# Fitting a minibinder to the strands and loops of a DUF3805 domain

How do you cover a greasy patch without stranding the charges around it? That is the problem posed by this site on a DUF3805 domain-containing protein from a Marinimicrobia bacterium, where leucine, tryptophan and tyrosine lie among polar side chains and exposed backbone.

Target sequence: MENHLLNDYGWTLKIPWGYEVIVDSSEQQLFWIGREMPFRWLAVHWRDGAIVENYDSAKEFIMGFPLEYFKNIQYSAEYFKLFTTNKFNQRLAWKVNGLWESIDDTQGGPFLAYLFYDGITDKTYYIHAMVFHPGSNKVIHLQQLDLIARSFTVDN

Starting binder, 89 residues: SSEFKERLKELLKVFFEILSDDDKEDIMEDFGLDQEDLIEELAEELEKYYAKHPKQRERVKKAMKEGASDIKLVFMIATGITIIHRRVR

Computed backbone of the complex, before any changes:
């Protein structure tokens, strides 16, 4: 899996055992993995070039992502914290902490995401991670997903 | 050259405009400099960094020559900034 991502897409992650591939599509520019108990999703989406110019365009891109690619998921506008950080893998990134909701308003939980441009691959990357674990502690599961996201590397 | 350093200083101004207040304060505290002096210091350190990393330097110079936006260039130089910051920590 890691070699396929690096060879075919120019980037890779360190994916722990137990994660299954939900989507792997060069056409959609989307790689989406998940596991159960609790449900945990991580997705990487990429676009050619540097496409995000400022806070407003970053917010617009991020808020549109789940509707475009997950269809039944949206991010809460009320619980959505977007800011920059220089502490993501020696990269500048837009970071989001927030809540996701199902469109039918029956499910929800926390998510985190990173949006950044990489000059080696000349691509913009979006990494989305979310947990569905109602009534239980979600922090440790988000931290695990964050570690997977932070394993993101490109071919040098 | 002094031309490349002046361009780096312009990009550093943009970097500090978009960086979160917490991360900006962190860098300024670690260097013990206000923003204006820090931009000058980081521009000098970035020139040294790029002298030692010619592949990265040429990518940045090529992007500048091709008319890349300030935001694109800021994302490109941010790795050098982070590495330099770690040395001070």

Every structure and binding outcome here is computed rather than measured. Each variant modifies the working design, meaning the best so far. Residues belong to the binder unless marked as the target's.

## The first loop and the contact helices

Problem: Loop residue Leu19 rests against target Asn86, Asp26 in helix 2 pairs with target Lys87, and Arg86 in helix 5 grazes target Gln90. Would Leu19Trp/Asp26Asn/Arg86Tyr tighten or loosen the grip?

Solution: Loosen it greatly, the prediction says. No reliable binding arrangement emerges. Crowding by tryptophan or loss of the charge pair could be responsible.

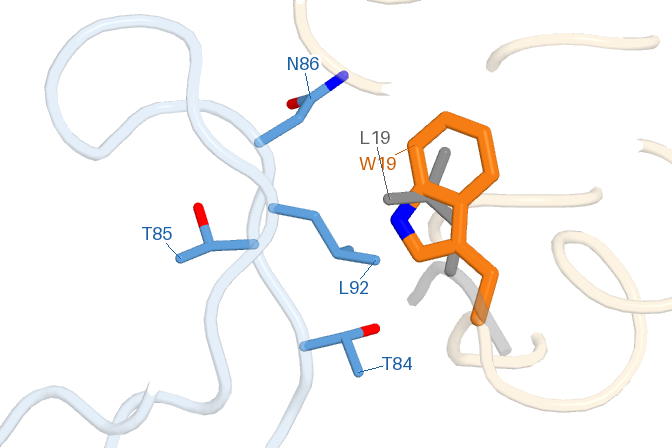
Leu19Trp, with the old side chain gray, the new one orange, and target Thr84, Thr85, Asn86 and Leu92 blue. Throughout, dashed lines are the polar contacts of just the one model drawn; the text counts only contacts that most of the models share.

Problem: Arg59 in helix 4 leans on target Ile120. In helix 5, Met76 brushes target Tyr117 and Gly119, and Ile83 brushes target Gln90. Relative to the working design, is Arg59His/Met76Ser/Ile83Thr tighter or looser?

Solution: Much looser, as modelled, with no dependable placement. Three smaller side chains may leave too little surface to pack.

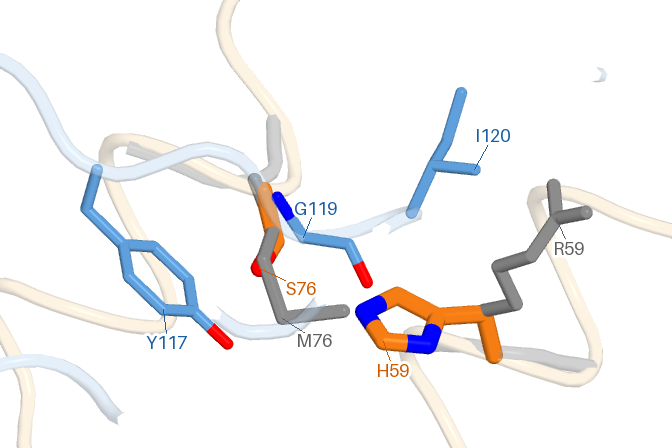
Arg59His/Met76Ser overlaid on the earlier pose, with target Tyr117, Gly119 and Ile120.

Problem: In helix 5, Lys72 touches target Ala50 and Tyr117 and pairs with target Asp122, while Ala78 meets target Leu92. Does Lys72Arg/Ala78Pro show enhanced affinity?

Solution: Yes, predicted affinity is enhanced, and both mutations carry forward. The binder shifts, with Arg72 hydrogen-bonding to the backbone of target Ala50 and pairing with target Glu53. Pro78 makes no lasting contact, Arg59 reaches target Gly119 and Asp122, and Ser20 releases target Thr84. The new seating may explain the gain, but neither mutation can claim it alone.

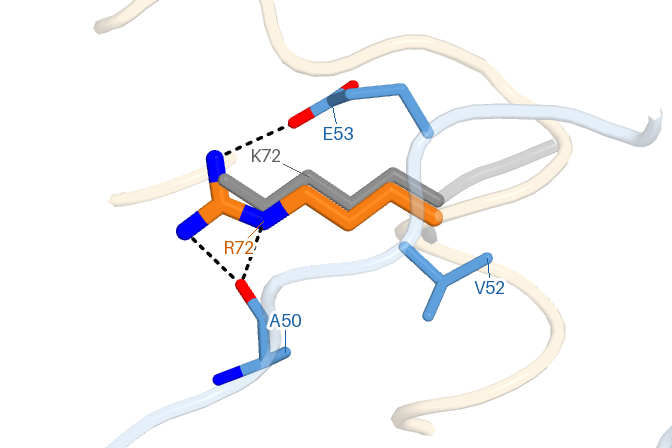
Lys72Arg with target Ala50, Val52 and Glu53, the old binder overlaid on the new pose.

Problem: Asp23 in helix 2 pairs with target Lys87, Arg59 holds target Gly119 and Asp122, and Val74 in helix 5 skims target Leu92. Is Asp23Leu/Arg59Ile/Val74Lys a better binder?

Solution: No, it is predicted to be far poorer, and its position is uncertain. It removes two salt bridges and puts a charge near a hydrophobic residue, any of which could hurt.

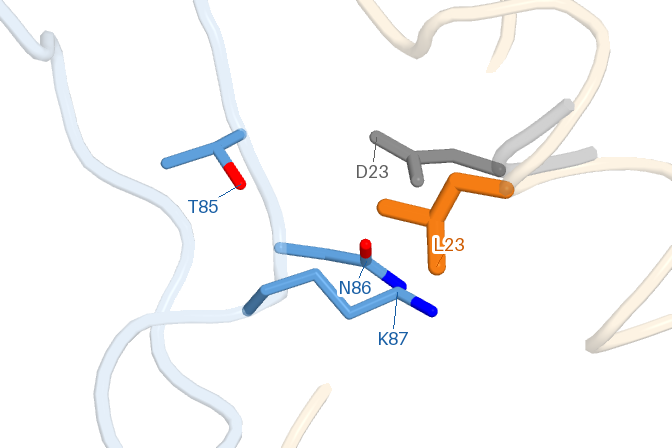
Asp23Leu overlaid on the earlier pose, with target Thr85, Asn86 and Lys87.

Problem: Loop residue Ser69 hydrogen-bonds to the backbone and side chain of target Glu53, and Ile81 in helix 5 just reaches target Gln90. Is Ser69Asp/Ile81Leu a stronger binder?

Solution: No, it is computed to be much weaker, with no convincing complex. Repulsion between Asp69 and target Glu53 is a plausible cause.

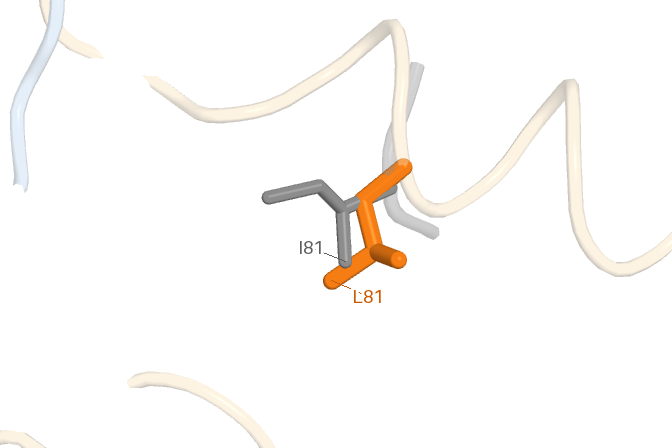
Ile81Leu overlaid on the earlier pose, with no target residue close enough to draw.

## The isoleucines of helices 1 and 5

Problem: Ile18 in helix 1 touches target Leu92 and bonds through its backbone to target Thr84. Ile71 in helix 5 lies against target Glu53, Asn54 and Trp94. Would Ile18His/Ile71Asn tighten or loosen the grip?

Solution: Loosen it, by prediction. His18 still engages both partners, but Asn71 only grazes target Glu53, and Asp26 loses its salt bridge. Lost packing at position 71 seems the likelier cost.

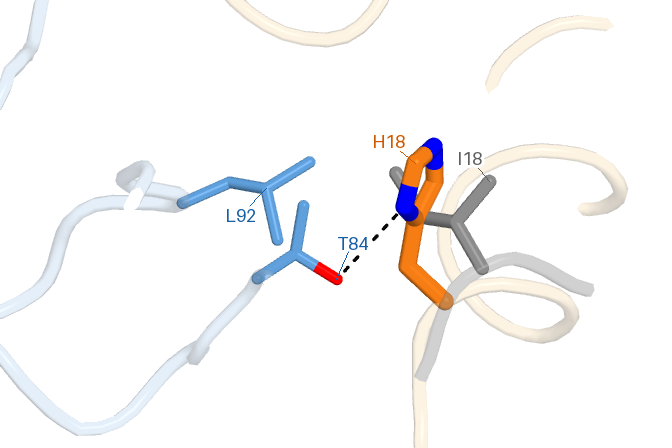
Ile18His beside target Thr84 and Leu92.

Problem: Leu19 contacts target Asn86, and Ile71 sits against target Glu53, Asn54 and Trp94. Relative to the working design, is Leu19Phe/Ile71Phe tighter or looser?

Solution: Far looser in the prediction, which cannot place it reliably. Both positions stay hydrophobic, so the rings may simply fit poorly.

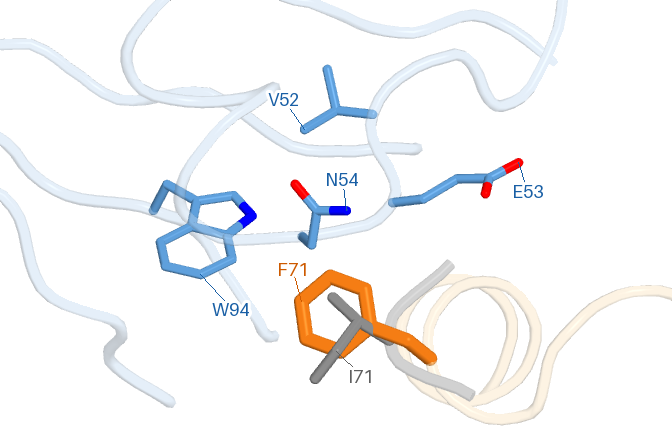
Ile71Phe among target Val52, Glu53, Asn54 and Trp94.

## Position 59 and the polar rim

Problem: Arg59 bonds to target Gly119 and Asp122, Arg72 bonds to target Ala50 and Glu53, and Ile81 skims target Gln90. Does Arg59Asn/Arg72Lys/Ile81Val show enhanced affinity?

Solution: Yes, computed affinity improves, and this becomes the working design. Lys72 keeps the arginine's contacts, Val81 stays marginal, and Asn59 only brushes target Tyr117 and Asp122. With salt bridges lost at positions 23 and 59, the contacts do not explain the gain.

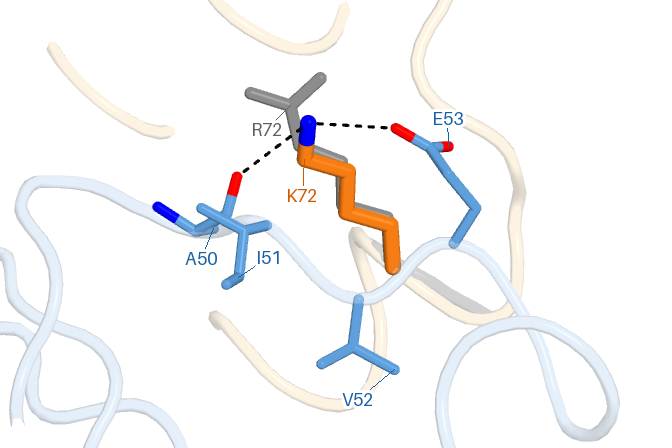
Arg72Lys beside target Ala50, Ile51, Val52 and Glu53.

Problem: Lys24 in helix 2 and Pro78 have no regular target partner, while Asn59 lightly touches target Tyr117 and Asp122. Is Lys24Arg/Asn59Arg/Pro78Ala a better binder?

Solution: No, it is expected to be much poorer. Arg24 stays unengaged, Ala78 meets target Leu92, and Arg59 lands on target Ile120. The binder shifts, regaining bonds to target Thr84 and Thr85 but losing contacts from Gln56, Ser69 and Ile71. This resembles the starting arrangement, which may be less favorable.

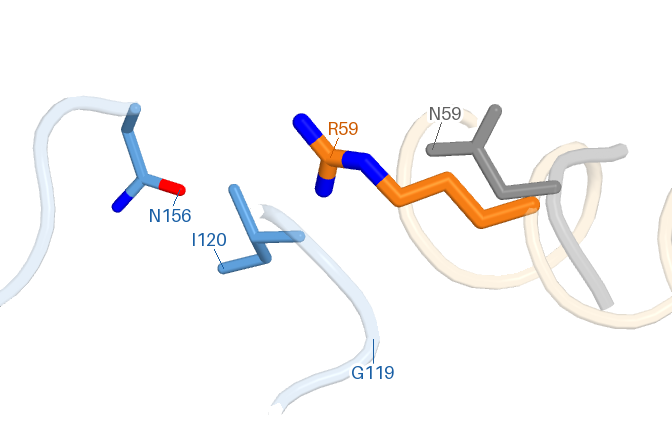
Asn59Arg with target Gly119, Ile120 and Asn156, the old binder overlaid on the new pose.

Problem: Leu19 rests on target Asn86, Asp23 skims target Thr85 through Lys87, and Asn59 skims target Tyr117 and Asp122. Is Leu19Ile/Asp23Ser/Asn59Gly a stronger binder?

Solution: No, it is modelled as weaker. Ile19 keeps the packing, Ser23 hydrogen-bonds to target Asn86, and Gly59 loses touch. Glycine may destabilize helix 4, or the negative charge near target Lys87 may be missed.

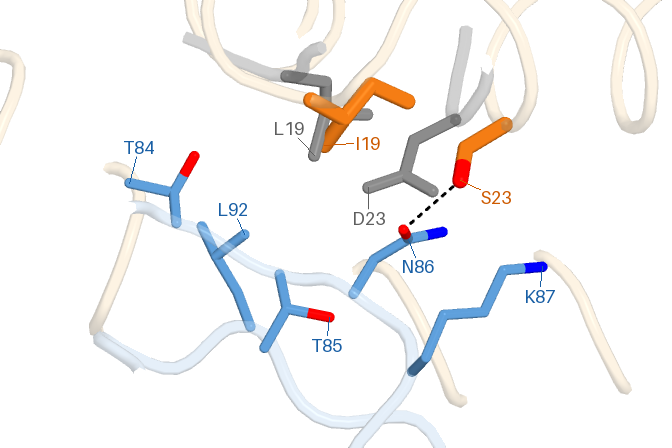
Leu19Ile/Asp23Ser near target Thr84, Thr85, Asn86, Lys87 and Leu92.

Problem: In helix 4, Arg57 has no stable target contact, and Asn59 grazes target Tyr117 and Asp122. Would Arg57Leu/Asn59Arg tighten or loosen the grip?

Solution: Likely neither. Predicted binding is about the same, so the working design stays. Arg59 again bonds to target Gly119 and Asp122, and Asp23 pairs with target Lys87. These bonds may barely repay the cost of shedding water, or Leu57 may offset them.

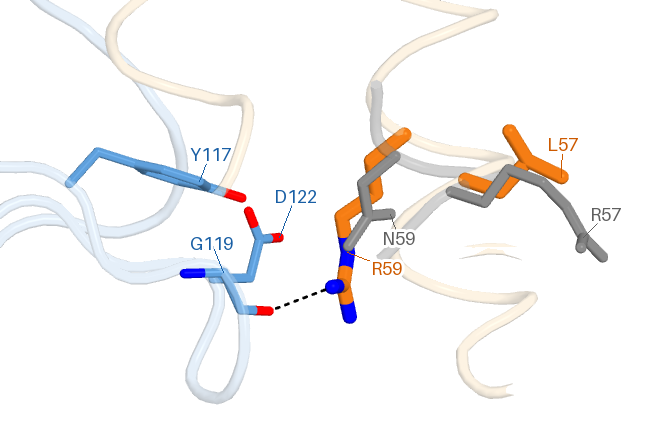
Arg57Leu/Asn59Arg with target Tyr117, Gly119 and Asp122.

## Around target Leu92

Problem: Phe75 in helix 5 nestles among target Thr84, Leu92, Ala93 and Trp94. Thr79 brushes target Leu92, and Asp23 brushes target Thr85 through Lys87. Relative to the working design, is Asp23Val/Phe75Asp/Thr79Ser tighter or looser?

Solution: Much looser, as computed, with no trustworthy placement. Putting a carboxylate on a largely nonpolar patch is the leading suspect among the three mutations.

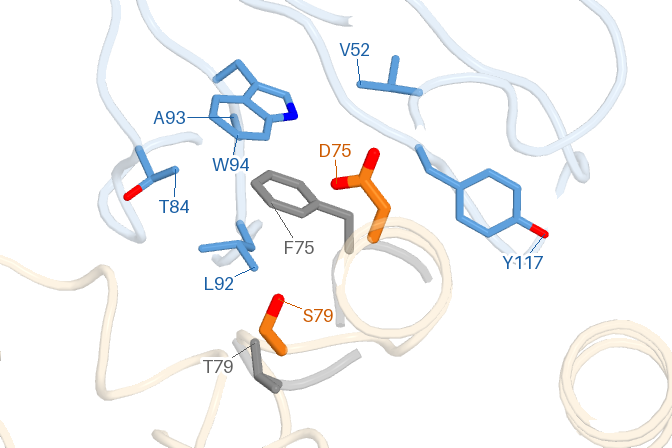
Phe75Asp/Thr79Ser overlaid on the earlier pose, with target Val52, Thr84, Leu92, Ala93, Trp94 and Tyr117.

Problem: Ile18 engages target Thr84 and Leu92, and Gln56 in helix 4 lies against target Gly119 and Ile120. Does Ile18Asn/Gln56Leu show enhanced affinity?

Solution: No, predicted affinity is sharply diminished. Leu56 keeps both contacts and Asn18 keeps the backbone bond, but Asn18 leaves target Leu92 and Ile71 leaves target Trp94. Lost hydrophobic packing probably contributes.

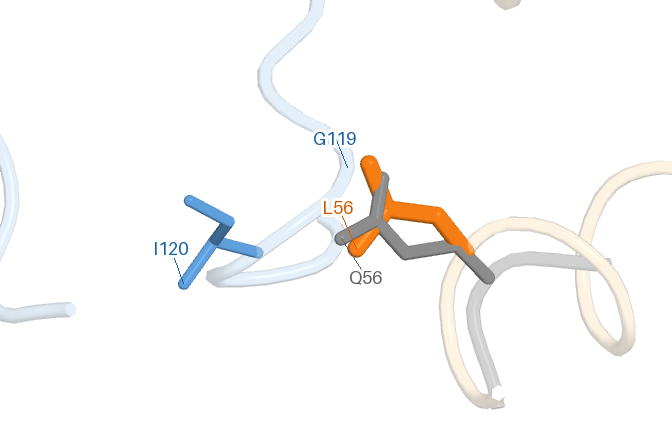
Gln56Leu beside target Gly119 and Ile120.

Problem: Ile18 contacts target Thr84 and Leu92, and its neighbor Leu19 contacts target Asn86. Is Ile18Thr/Leu19Phe a better binder?

Solution: No, it is modelled as poorer. Phe19 still meets target Asn86, and Thr18 gives up its old partners to hydrogen-bond there too. Those bonds may not replace the packing on target Leu92.

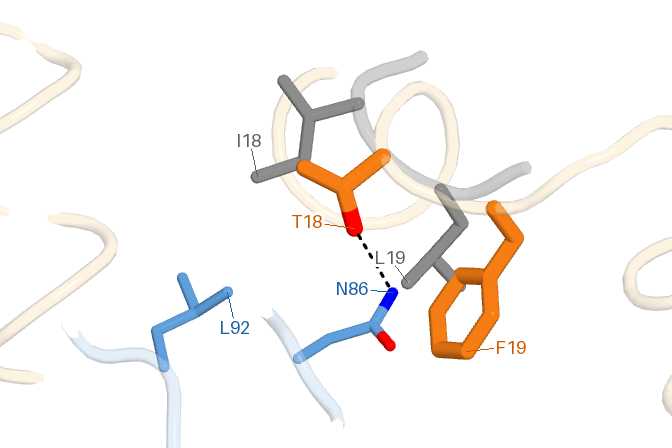
Ile18Thr/Leu19Phe with target Asn86 and Leu92, the old binder overlaid on the new pose.

Problem: Ile27 in helix 2 just reaches target Asn86, and Phe75 covers target Thr84 and Leu92 through Trp94. Is Ile27Leu/Phe75Val a stronger binder?

Solution: No, it is predicted to be far weaker. Leu27 stays marginal, Val75 only grazes target Leu92, Trp94 and Tyr117, and Ile71 loses target Trp94. Valine is hydrophobic but probably too short to fill the ring's space.

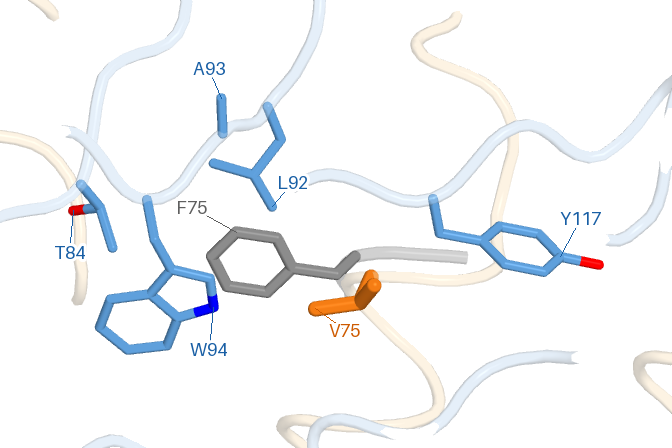
Phe75Val among target Thr84, Leu92, Ala93, Trp94 and Tyr117.

Problem: Glu41 in helix 3 and Pro78 lack lasting target contacts, and Asn59 brushes target Tyr117 and Asp122. Would Glu41Tyr/Asn59Arg/Pro78Ala tighten or loosen the grip?

Solution: Tighten it greatly, by prediction, and all three mutations are kept. Arg59 bonds to target Gly119 and Asp122, Ala78 meets target Leu92, and Ile18, Leu19 and Asp23 add contacts along target Thr84 and Thr85. Tyr41 has no regular target partner. The same mutations at 59 and 78 fare badly alongside Lys24Arg, so their value may depend on how the binder sits.

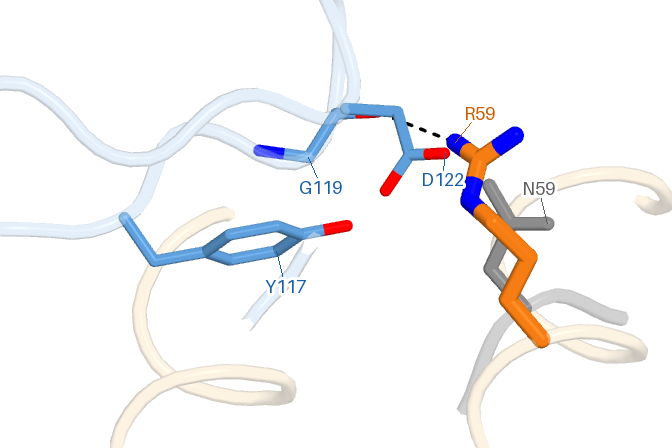
Asn59Arg beside target Tyr117, Gly119 and Asp122.

## The whole interface

That last variant is the best overall: SSEFKERLKELLKVFFEILSDDDKEDIMEDFGLDQEDLIEYLAEELEKYYAKHPKQRERVKKAMKEGASDIKLVFMIATGVTIIHRRVR

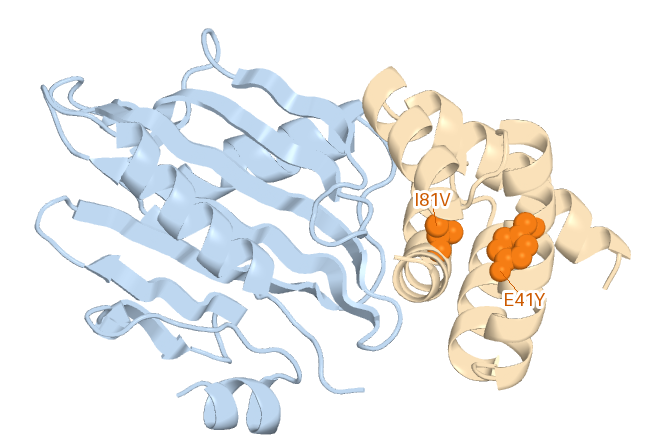
The final complex, target pale blue and binder pale orange, with side chains that differ from the start as orange spheres.

Its interface is confidently modelled, and its predicted binding is far better than the starting design's. Yet positions 59, 72 and 78 have all reverted, leaving only Glu41Tyr/Ile81Val. Neither residue makes a substantial target contact, so their effect may be indirect, through the binder's shape or seating.

The predictions favor a hydrophobic center over target Leu92 and Trp94, with phenylalanine at 75, isoleucines at 18 and 71, and support from Phe15, Leu19 and Ala78. Around it they favor complementary polar groups: aspartates at 23 and 26 facing target Lys87, and serine at 69 and lysine or arginine at 72 facing target Glu53. Arginine at 59 suits target Asp122, although asparagine is tolerated.

Because mutations come in groups, the warnings are inferences. The predictions disfavor a small or charged residue at 75, polar residues at 18 or 71, aromatic rings at 19 or 71, and an acid beside target Glu53.